The target was a PIN domain nuclease from Bacillaceae.

Target sequence: MNNRMIVDANVLLRIATGQPEEMASIAFQLFVSIQNKEIDKKLIVPTMVVAECCWVLKGVYQFDRFKVKDGLIKIFSLPFIELEESIVIEALENFANHNVDFIDAYLALKSVDTPLITWNAKHFKRLGCEFYSPAEILNIHG

Starting minibinder sequence: DDDDDDDDDDEEAAESFKALLSEVLIFQGEDGAVELLEELKSSRLRRLYRAMLRVKAKAEGETADPAEAAEATKEEMIEEIVEMAQ

The predicted pose of the binder on its target:
């Protein structure tokens, strides 16, 4: 029996922000019904949805990065939530702790055996991964 | 009919509920949590409250008083639930 559904960022954002109130209430009651096993569903969170949640919560709603990380990790700890990639948790922690975009933190974790090409040396130096600028690859600078 | 399996399911639901409320508290604060809890039916809220009290008592090495859950008003349950989730 396939009880899996993909959850969109806008559902998670309603529960996180409480706005608009009617949609937030419906989403909250859905999550309560699923946790109580009144509705048999497992909700899959794609990595791109996590990235959107981080961007909207930090950029649009102006939550500080530690609240974004703590709140999202709490959502993803729910027993009926399944992350597409488990490295998202570490990426969230690095996003907050190193003050970088979520995507930077995610890419750094993906780069363990594969170096990055980037212009953003500042963020990737904080993350401690192997990276090179396009100019370095071209050997234009010395 | 006494069914210990149902009690274990309720306690798992209570822990999940605390996690959900913890997220609400982080983003929306107590006012947001109260507003969402008011939208639950009193009977559902009371079942969750009873389960949360049982989990709390077990963690403290005690046995929950069933009268506490049975006699609380909705407003009292919400206040106590929010406190337990923090």
């Amino acid at each position: 029996m396939n009880n899996r559904m993909i959850v969109d960022a806008n559902v998670l954002l309603r529960i996180a922000t409480g706005q608009p109130e009617e949609m937030a209430s419906i989403a909250f009651q859905l999550f309560v019904s699923i946790q109580n096993k009144e509705i048999d569903k497992k909700l899959i969170v794609p990595t791109m949805v996590v990235a959107e949640c981080c961007w909207v919560l930090k950029g649009v709603y102006q939550f500080d990065r530690f609240k974004v990380k703590d709140g999202l990790i709490k959502i993803f700890s729910l027993p009926f939530i399944e992350l597409e990639e488990s490295i998202v948790i570490e990426a969230l922690e690095n996003f907050a702790n190193h003050n970088v975009d979520f995507i930077d933190a995610y890419l750094a974790l993906k780069s363990v055996d594969t170096p990055l090409i980037t212009w953003n040396a500042k963020h990737f130096k904080r993350l401690g991964c192997e990276f090179y600028s396009p100019a370095e690859i071209l050997n234009i600078h010395g | 009919d006494d069914d210990d399996d149902d009690d274990d399911d309720d306690e798992e639901a209570a822990e999940s509920f605390k996690a959900l409320l913890s997220e609400v508290l982080i983003f929306q604060g107590e006012d947001g949590a109260v507003e969402l809890l008011e939208e639950l039916k009193s009977s559902r809220l009371r079942r969750l409250y009873r389960a949360m009290l049982r989990v709390k008592a077990k963690a403290e090495g005690e046995t929950a008083d069933p009268a506490e859950a049975a006699e609380a008003t909705k407003e009292e349950m919400i206040e106590e639930i929010v406190e337990m989730a923090q």

Every structure and binding effect described here was computed, not measured.

The first design substituted four binder residues: L20->N, E23->W, F27->M and L36->W. On the target, L20 had touched F28, F31 and L78; E23 had touched G71 and I75; F27 had sat among A16, L57, F63, V68 and G71; and L36 had met A24 and F28. Introduced into the parent, meaning the best design so far, they produced a large predicted loss in binding. No reliable pose emerged, perhaps partly because polar asparagine suited a hydrophobic patch poorly.

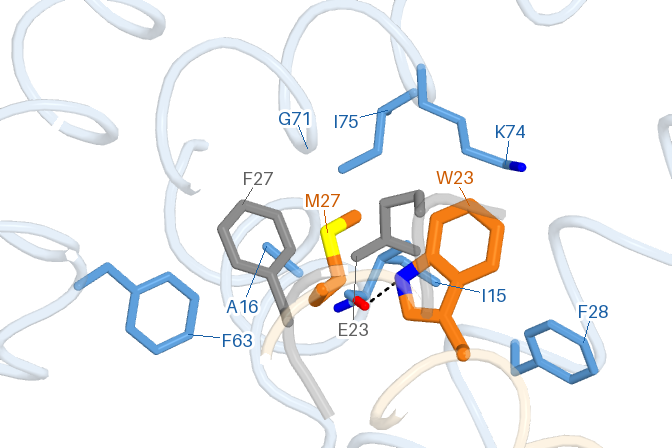
F27->M and E23->W near target A16, F63 and I75, with old side chains gray, new ones orange and target residues blue. The close-ups each come from a single predicted structure, whose polar contacts are dashed; the text goes by what most predictions agree on, which may be fewer bonds.

The second design combined F17->H, S22->W, Q28->H and R44->L. The old residues had contacted, respectively, target V32 and Q35; K74; I15, A16 and T17; and V32, S33 and E38. Benchmarked against the parent, the variant ranked far lower for predicted binding. It could not be placed with confidence, so the cause remained unclear.

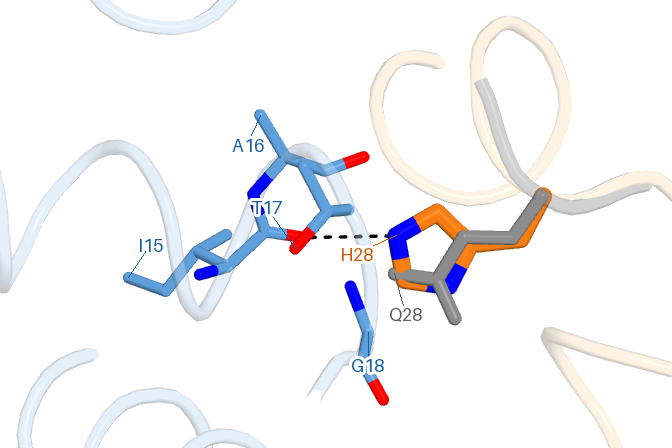
Q28->H beside target I15, A16 and T17.

F27->I alone replaced the ring that had nestled against target A16, L57, F63, V68 and G71. By prediction, it left the binder holding much less tightly. There was no dependable pose, suggesting that hydrophobic character alone could not replace the ring's size and shape.

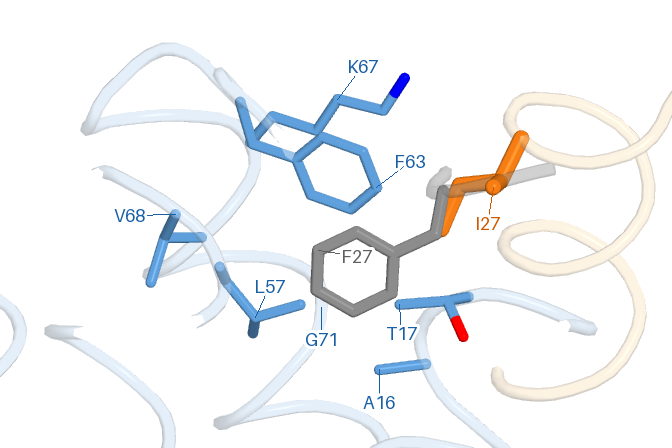
F27->I among target A16, L57, F63 and V68.

F27->I returned with E35->D, E39->K and L48->A, at positions that had lain near target E21, against S25 and just within reach of V32, respectively. In the parent, these produced a loss in computed binding. Binder I27 kept target A16, F63 and G71 but missed L57 and V68, apparently underfilling the pocket. A new salt bridge from binder K39 to target E21 may have softened the loss.

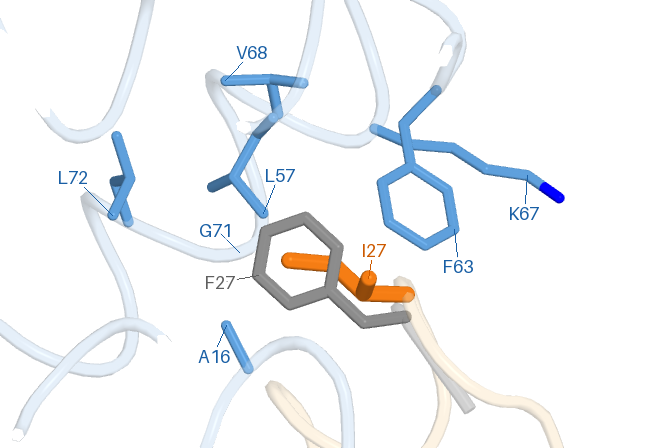
F27->I with target L57, F63, V68 and G71.

F27->V put a still smaller side chain into the pocket lined by target L57 and F63. This variant ranked far below the parent for modelled binding. No trustworthy complex was found; valine presumably lacked the necessary reach.

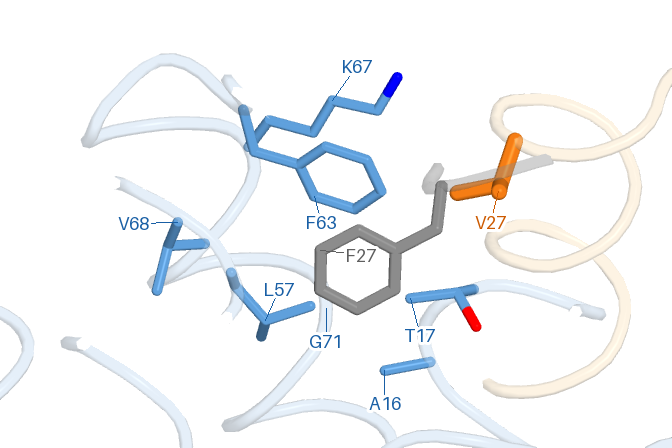
F27->V facing target A16, L57 and F63.

L20->F changed the leucine that had rested on target F28, F31 and L78. The expected result was much weaker binding. The pose was unresolved, so contacts offered no explanation, though a rigid ring may have been harder to accommodate.

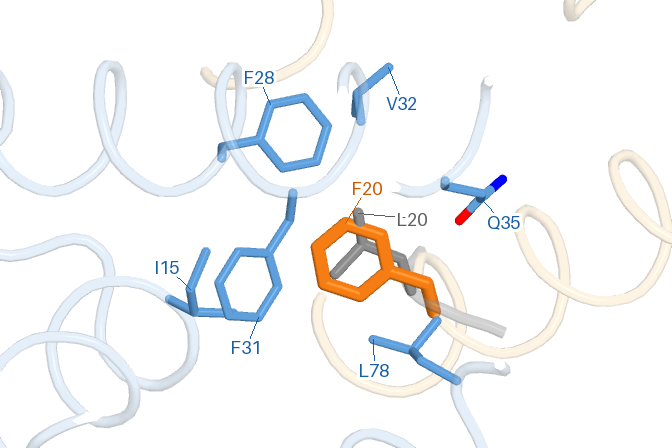
L20->F near target F28, F31 and L78.

E23->A shortened the glutamate that had lain against target G71 and I75. Introduced into the parent, it produced a large predicted gain in binding, and this design replaced the starting sequence as parent. Binder A23 retained only the contact with target I75. The likely benefit was no longer having to strip water from a charged group on a nonpolar surface.

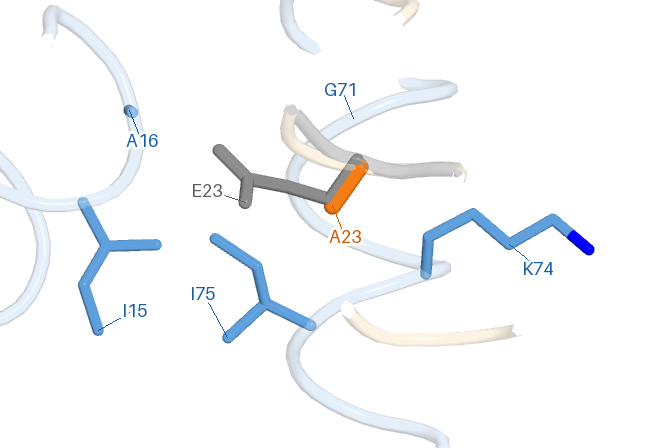
E23->A beside target G71 and I75.

The next design carried E12->S, V24->F, I26->D and F27->M. Binder E12 had paired with target K37, V24 had grazed target I15 and F28, I26 had covered target K67, D70 and G71, and F27 had filled its pocket. Against the new parent, it ranked far lower for predicted binding and had no credible pose. Losing the ring and placing aspartate near target D70 were both plausible causes.

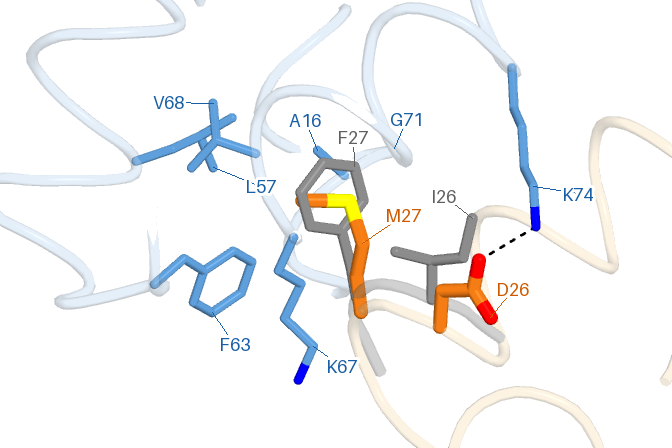
F27->M and I26->D near target F63, K67 and G71.

F17->L, A19->L, F27->R and E35->D altered residues that had lain, in turn, on target V32 and Q35, loosely by K74, S77 and L78, in the F63 pocket, and near E21. Together they were predicted to leave the binder attached far less tightly. No pose was convincing; burying arginine's charge in a hydrophobic pocket was the chief suspect.

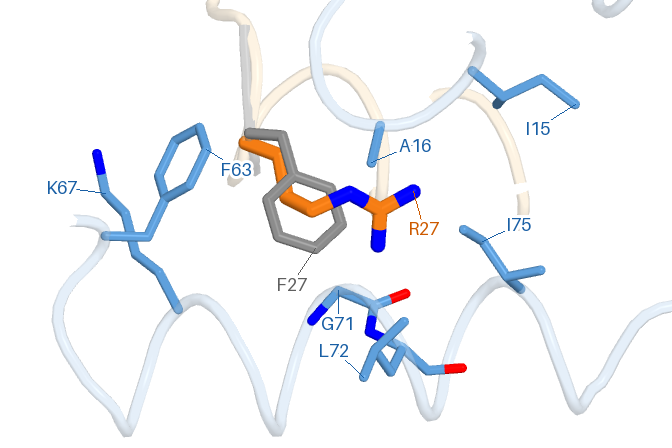
F27->R, overlaid on the parent's pose, near target A16, F63 and L72.

F17->H alone replaced a ring that had touched target V32, in a residue that made a backbone hydrogen bond with target Q35. It produced no net change in computed binding and was not adopted. Binder H17 leaned on target Q35, while binder V24 and L37 gained contact with target F28 and the E12 salt bridge was lost. These changes may have cancelled out.

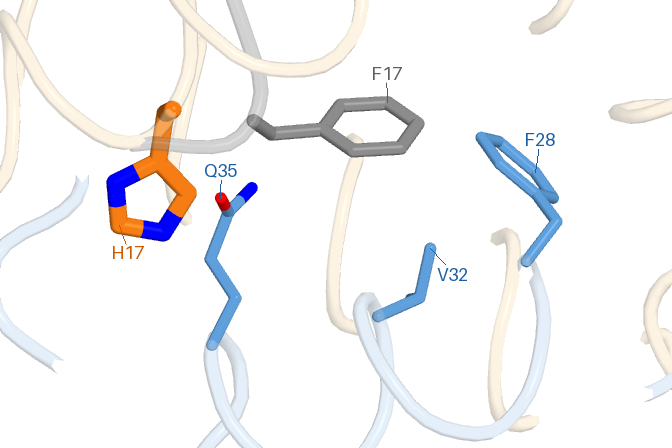
F17->H beside target V32 and Q35.

L20->F was then combined with I26->A, E35->R and L36->M. Both leucines had touched target F28, the isoleucine had covered target K67, D70 and G71, and the glutamate had faced target E21. Benchmarked against the parent, the variant ranked lower for predicted binding. Binder F20 additionally reached target I15 and V32, but A26 met only target K74, F27 lost target V68, and Q28 lost its hydrogen bond to target A16. Extra packing in one place apparently failed to repay losses elsewhere.

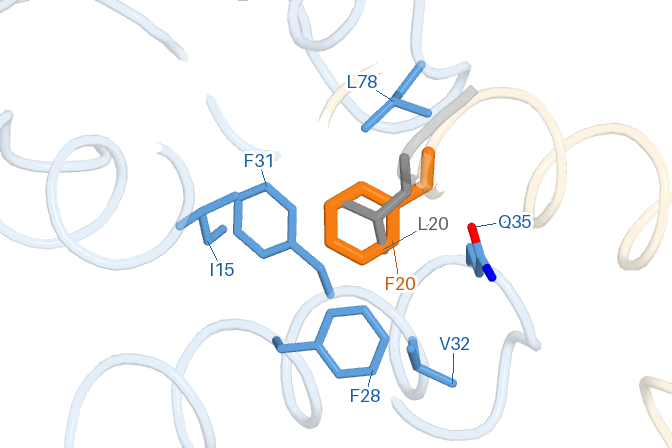
L20->F among target I15, F28, F31 and V32.

Another design made E12->Q, A23->S, L36->F and R44->K, where the old residues had contacted target K37; I75; A24 and F28; and S33 and E38. The prediction left the binder holding about as tightly, and the parent stayed. Binder Q12 gave up the salt bridge, S23 hydrogen-bonded to the backbone of target G71, and F36 added target I15 and S25. Binder K44 preserved arginine's polar contacts, suggesting that either positive residue could serve.

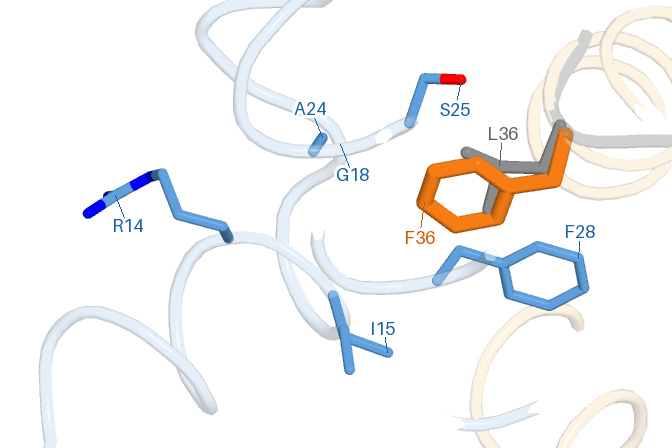
L36->F near target I15, A24, S25 and F28.

A13->H, F17->L, V24->W and L40->Y came next. Binder A13 had brushed target Q35 and N36, F17 had met target V32 and Q35, and target F28 had touched binder L40 and, faintly, V24. Introduced into the parent, the set produced a large loss in modelled binding. The pose shifted, with binder W24 and Y40 reaching target G18, while L21 left target F28 and Q28 lost its hydrogen bond to target I15. The added bulk probably displaced the binder.

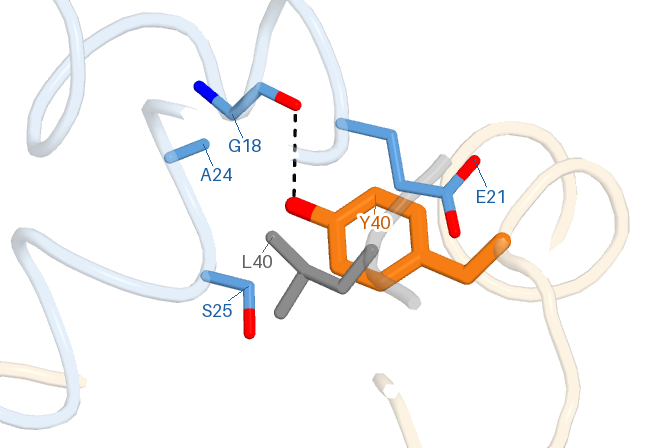
L40->Y near target G18 and E21, with the parent overlaid on the variant's pose.

E12->L, A19->L, E35->D and L40->P changed residues that had, respectively, paired with target K37, skimmed K74, S77 and L78, faced E21 and rested on F28. The variant ranked far below the parent for predicted binding. Binder L19 settled against its target neighbors, but P40 and L21 lost target F28, L20 lost target F31, and F17 lost target V32. Erosion of this central packing probably outweighed gains at the rim.

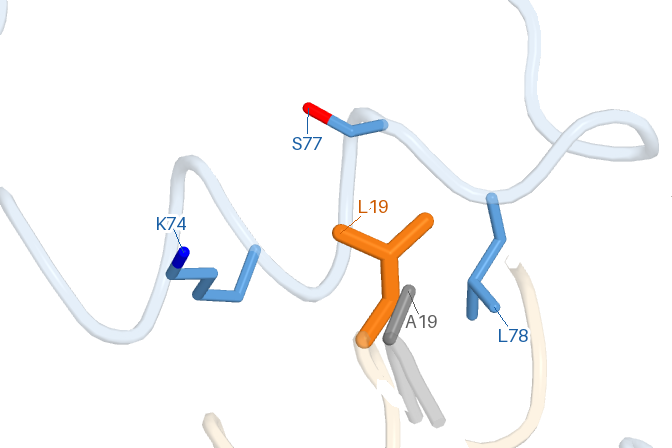
A19->L beside target K74, S77 and L78.

F17->H reappeared with E35->K, L36->I and L48->M. The old residues had met target V32 and Q35, faced the like charge of E21, touched A24 and F28, and grazed V32, Q35 and N36, respectively. The substitutions were predicted to leave the binder holding more tightly, and the design became the parent. Binder H17 hydrogen-bonded to target Q35 and N36, K35 formed a salt bridge with target E21, I36 kept target F28, and M48 reached target V32. Turning repulsion into attraction plausibly helped, but no single substitution could be credited, and F17->H alone had been neutral.

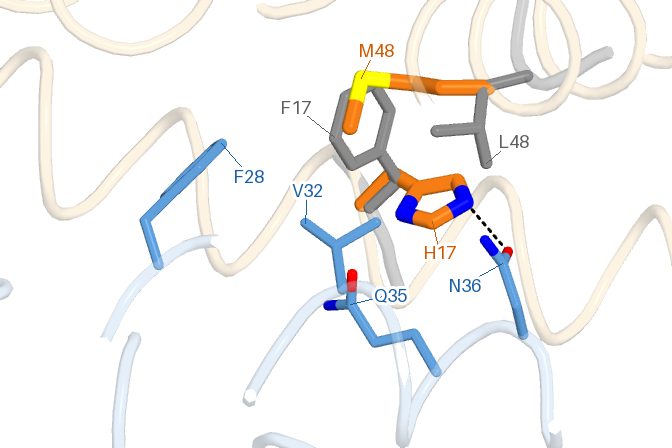
F17->H and L48->M near target V32, Q35 and N36.

A13->Q, L20->M, Q28->E and K35->H followed. Binder A13 had skimmed target Q35, L20 had occupied the target F28 patch, Q28 had hydrogen-bonded to the backbone of target I15 and A16, and K35 had paired with target E21. In the new parent, they produced a large loss in computed binding. Binder M20 kept leucine's partners, but E28 lost the backbone bonds and H35 traded the salt bridge for a hydrogen bond. Charged glutamate cannot donate hydrogen bonds to backbone carbonyls as glutamine can, which may explain much of the loss.

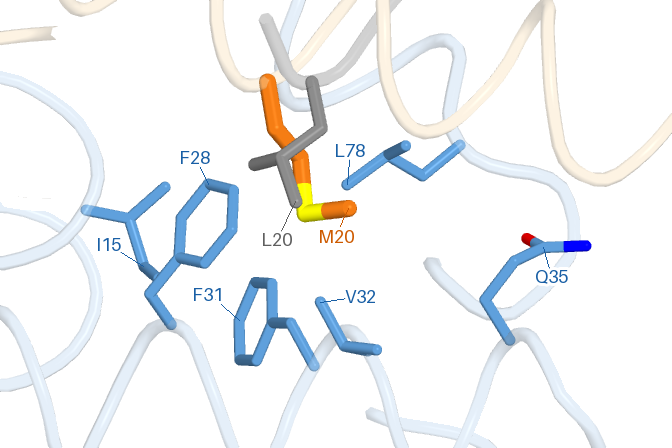
L20->M among target F28, F31 and L78.

D9->S, K35->M, E39->K and K41->E altered the binder's charges. The first two positions had formed salt bridges with target K37 and E21, and the others backbone hydrogen bonds with target Q29. The variant ranked about level with the parent for predicted binding and was not kept. Both bridges and the bond from position 41 vanished, while binder K39 still met target S25 and Q29. Removing the repulsion between binder E39 and target E21 may have compensated.

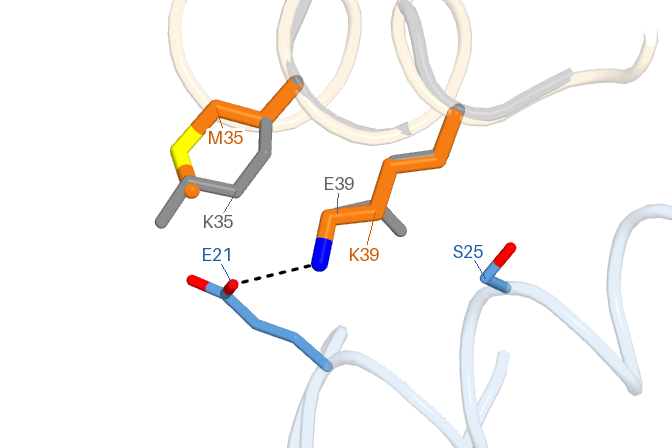
E39->K and K35->M near target E21 and S25.

A13->M lengthened a residue that had scarcely reached target Q35. The binder was expected to hold about as tightly, so the parent stood. Binder M13 touched target N36, but L21 lost target F28 and R44 its hydrogen bond to target S33, apparently an even trade.

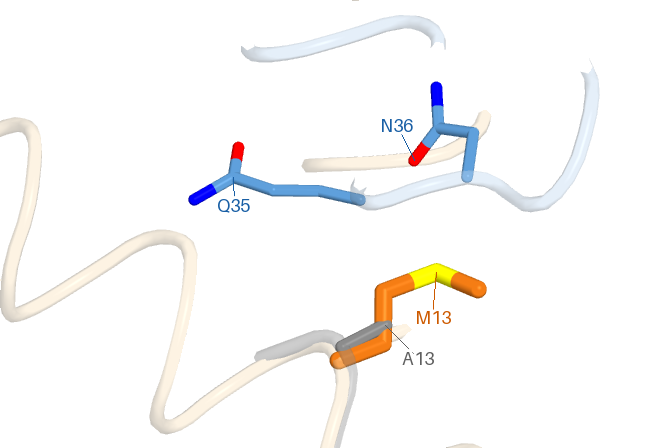
A13->M beside target Q35 and N36.

K41->A trimmed a loop residue that had made a backbone hydrogen bond with target Q29. Introduced into the parent, it produced no net change in predicted binding and was not retained. Binder A41 only grazed target Q29, while binder R47 gained a salt bridge with target E38. The lysine seemed dispensable.

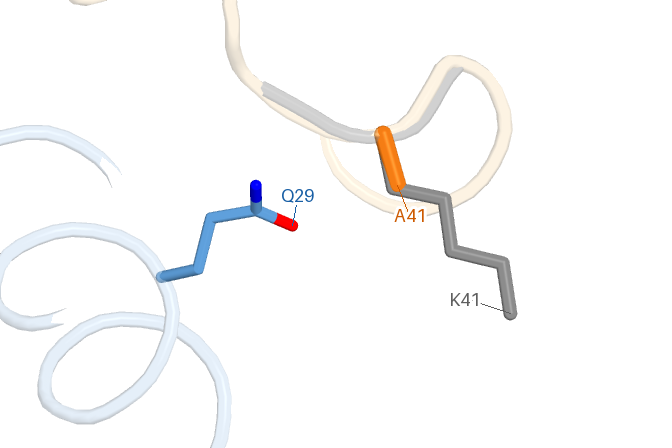
K41->A near target Q29.

The best design overall carried E23->A together with F17->H, E35->K, L36->I and L48->M. It ranked far above the start for predicted binding, and its interface was modelled with confidence.

Final sequence: DDDDDDDDDDEEAAESHKALLSAVLIFQGEDGAVKILEELKSSRLRRMYRAMLRVKAKAEGETADPAEAAEATKEEMIEEIVEMAQ

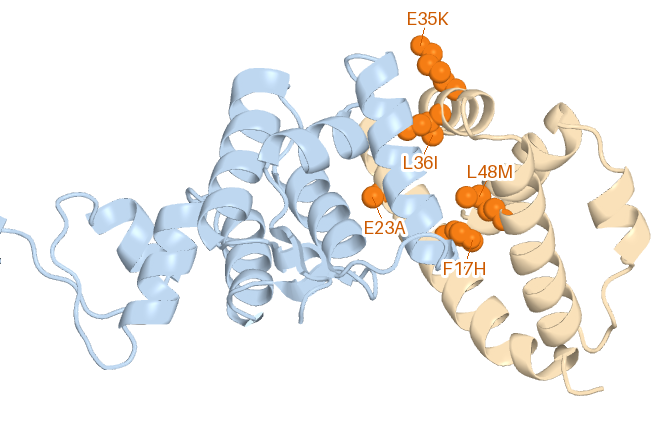
The final complex, with the target pale blue, the binder pale orange and side chains that differ from the start as orange spheres.

The predictions favored a binder anchored by its first helix: phenylalanine at 27 in the pocket of target A16, L57, F63 and V68, leucine at 20 on target F28, F31 and L78, and a small, uncharged residue at 23 against target I75. Evidence from combined substitutions also supported isoleucine at 26, glutamine at 28 for bonding to the target backbone, and hydrophobic residues at 36 and 40, which joined binder L21 and L37 around target F28.

The rim was more permissive in the models. Binder position 17 accepted histidine or phenylalanine, position 44 kept its bridge to target E38 with either arginine or lysine, and lysine at 35 complemented target E21 without appearing essential. The predictions argued against shrinking binder F27, putting a ring at 20 or leaving glutamate at 23. Less directly, they disfavored acidic residues at 26 and 28, bulky aromatics at 24, and added contacts that came at the expense of the central hydrophobic packing.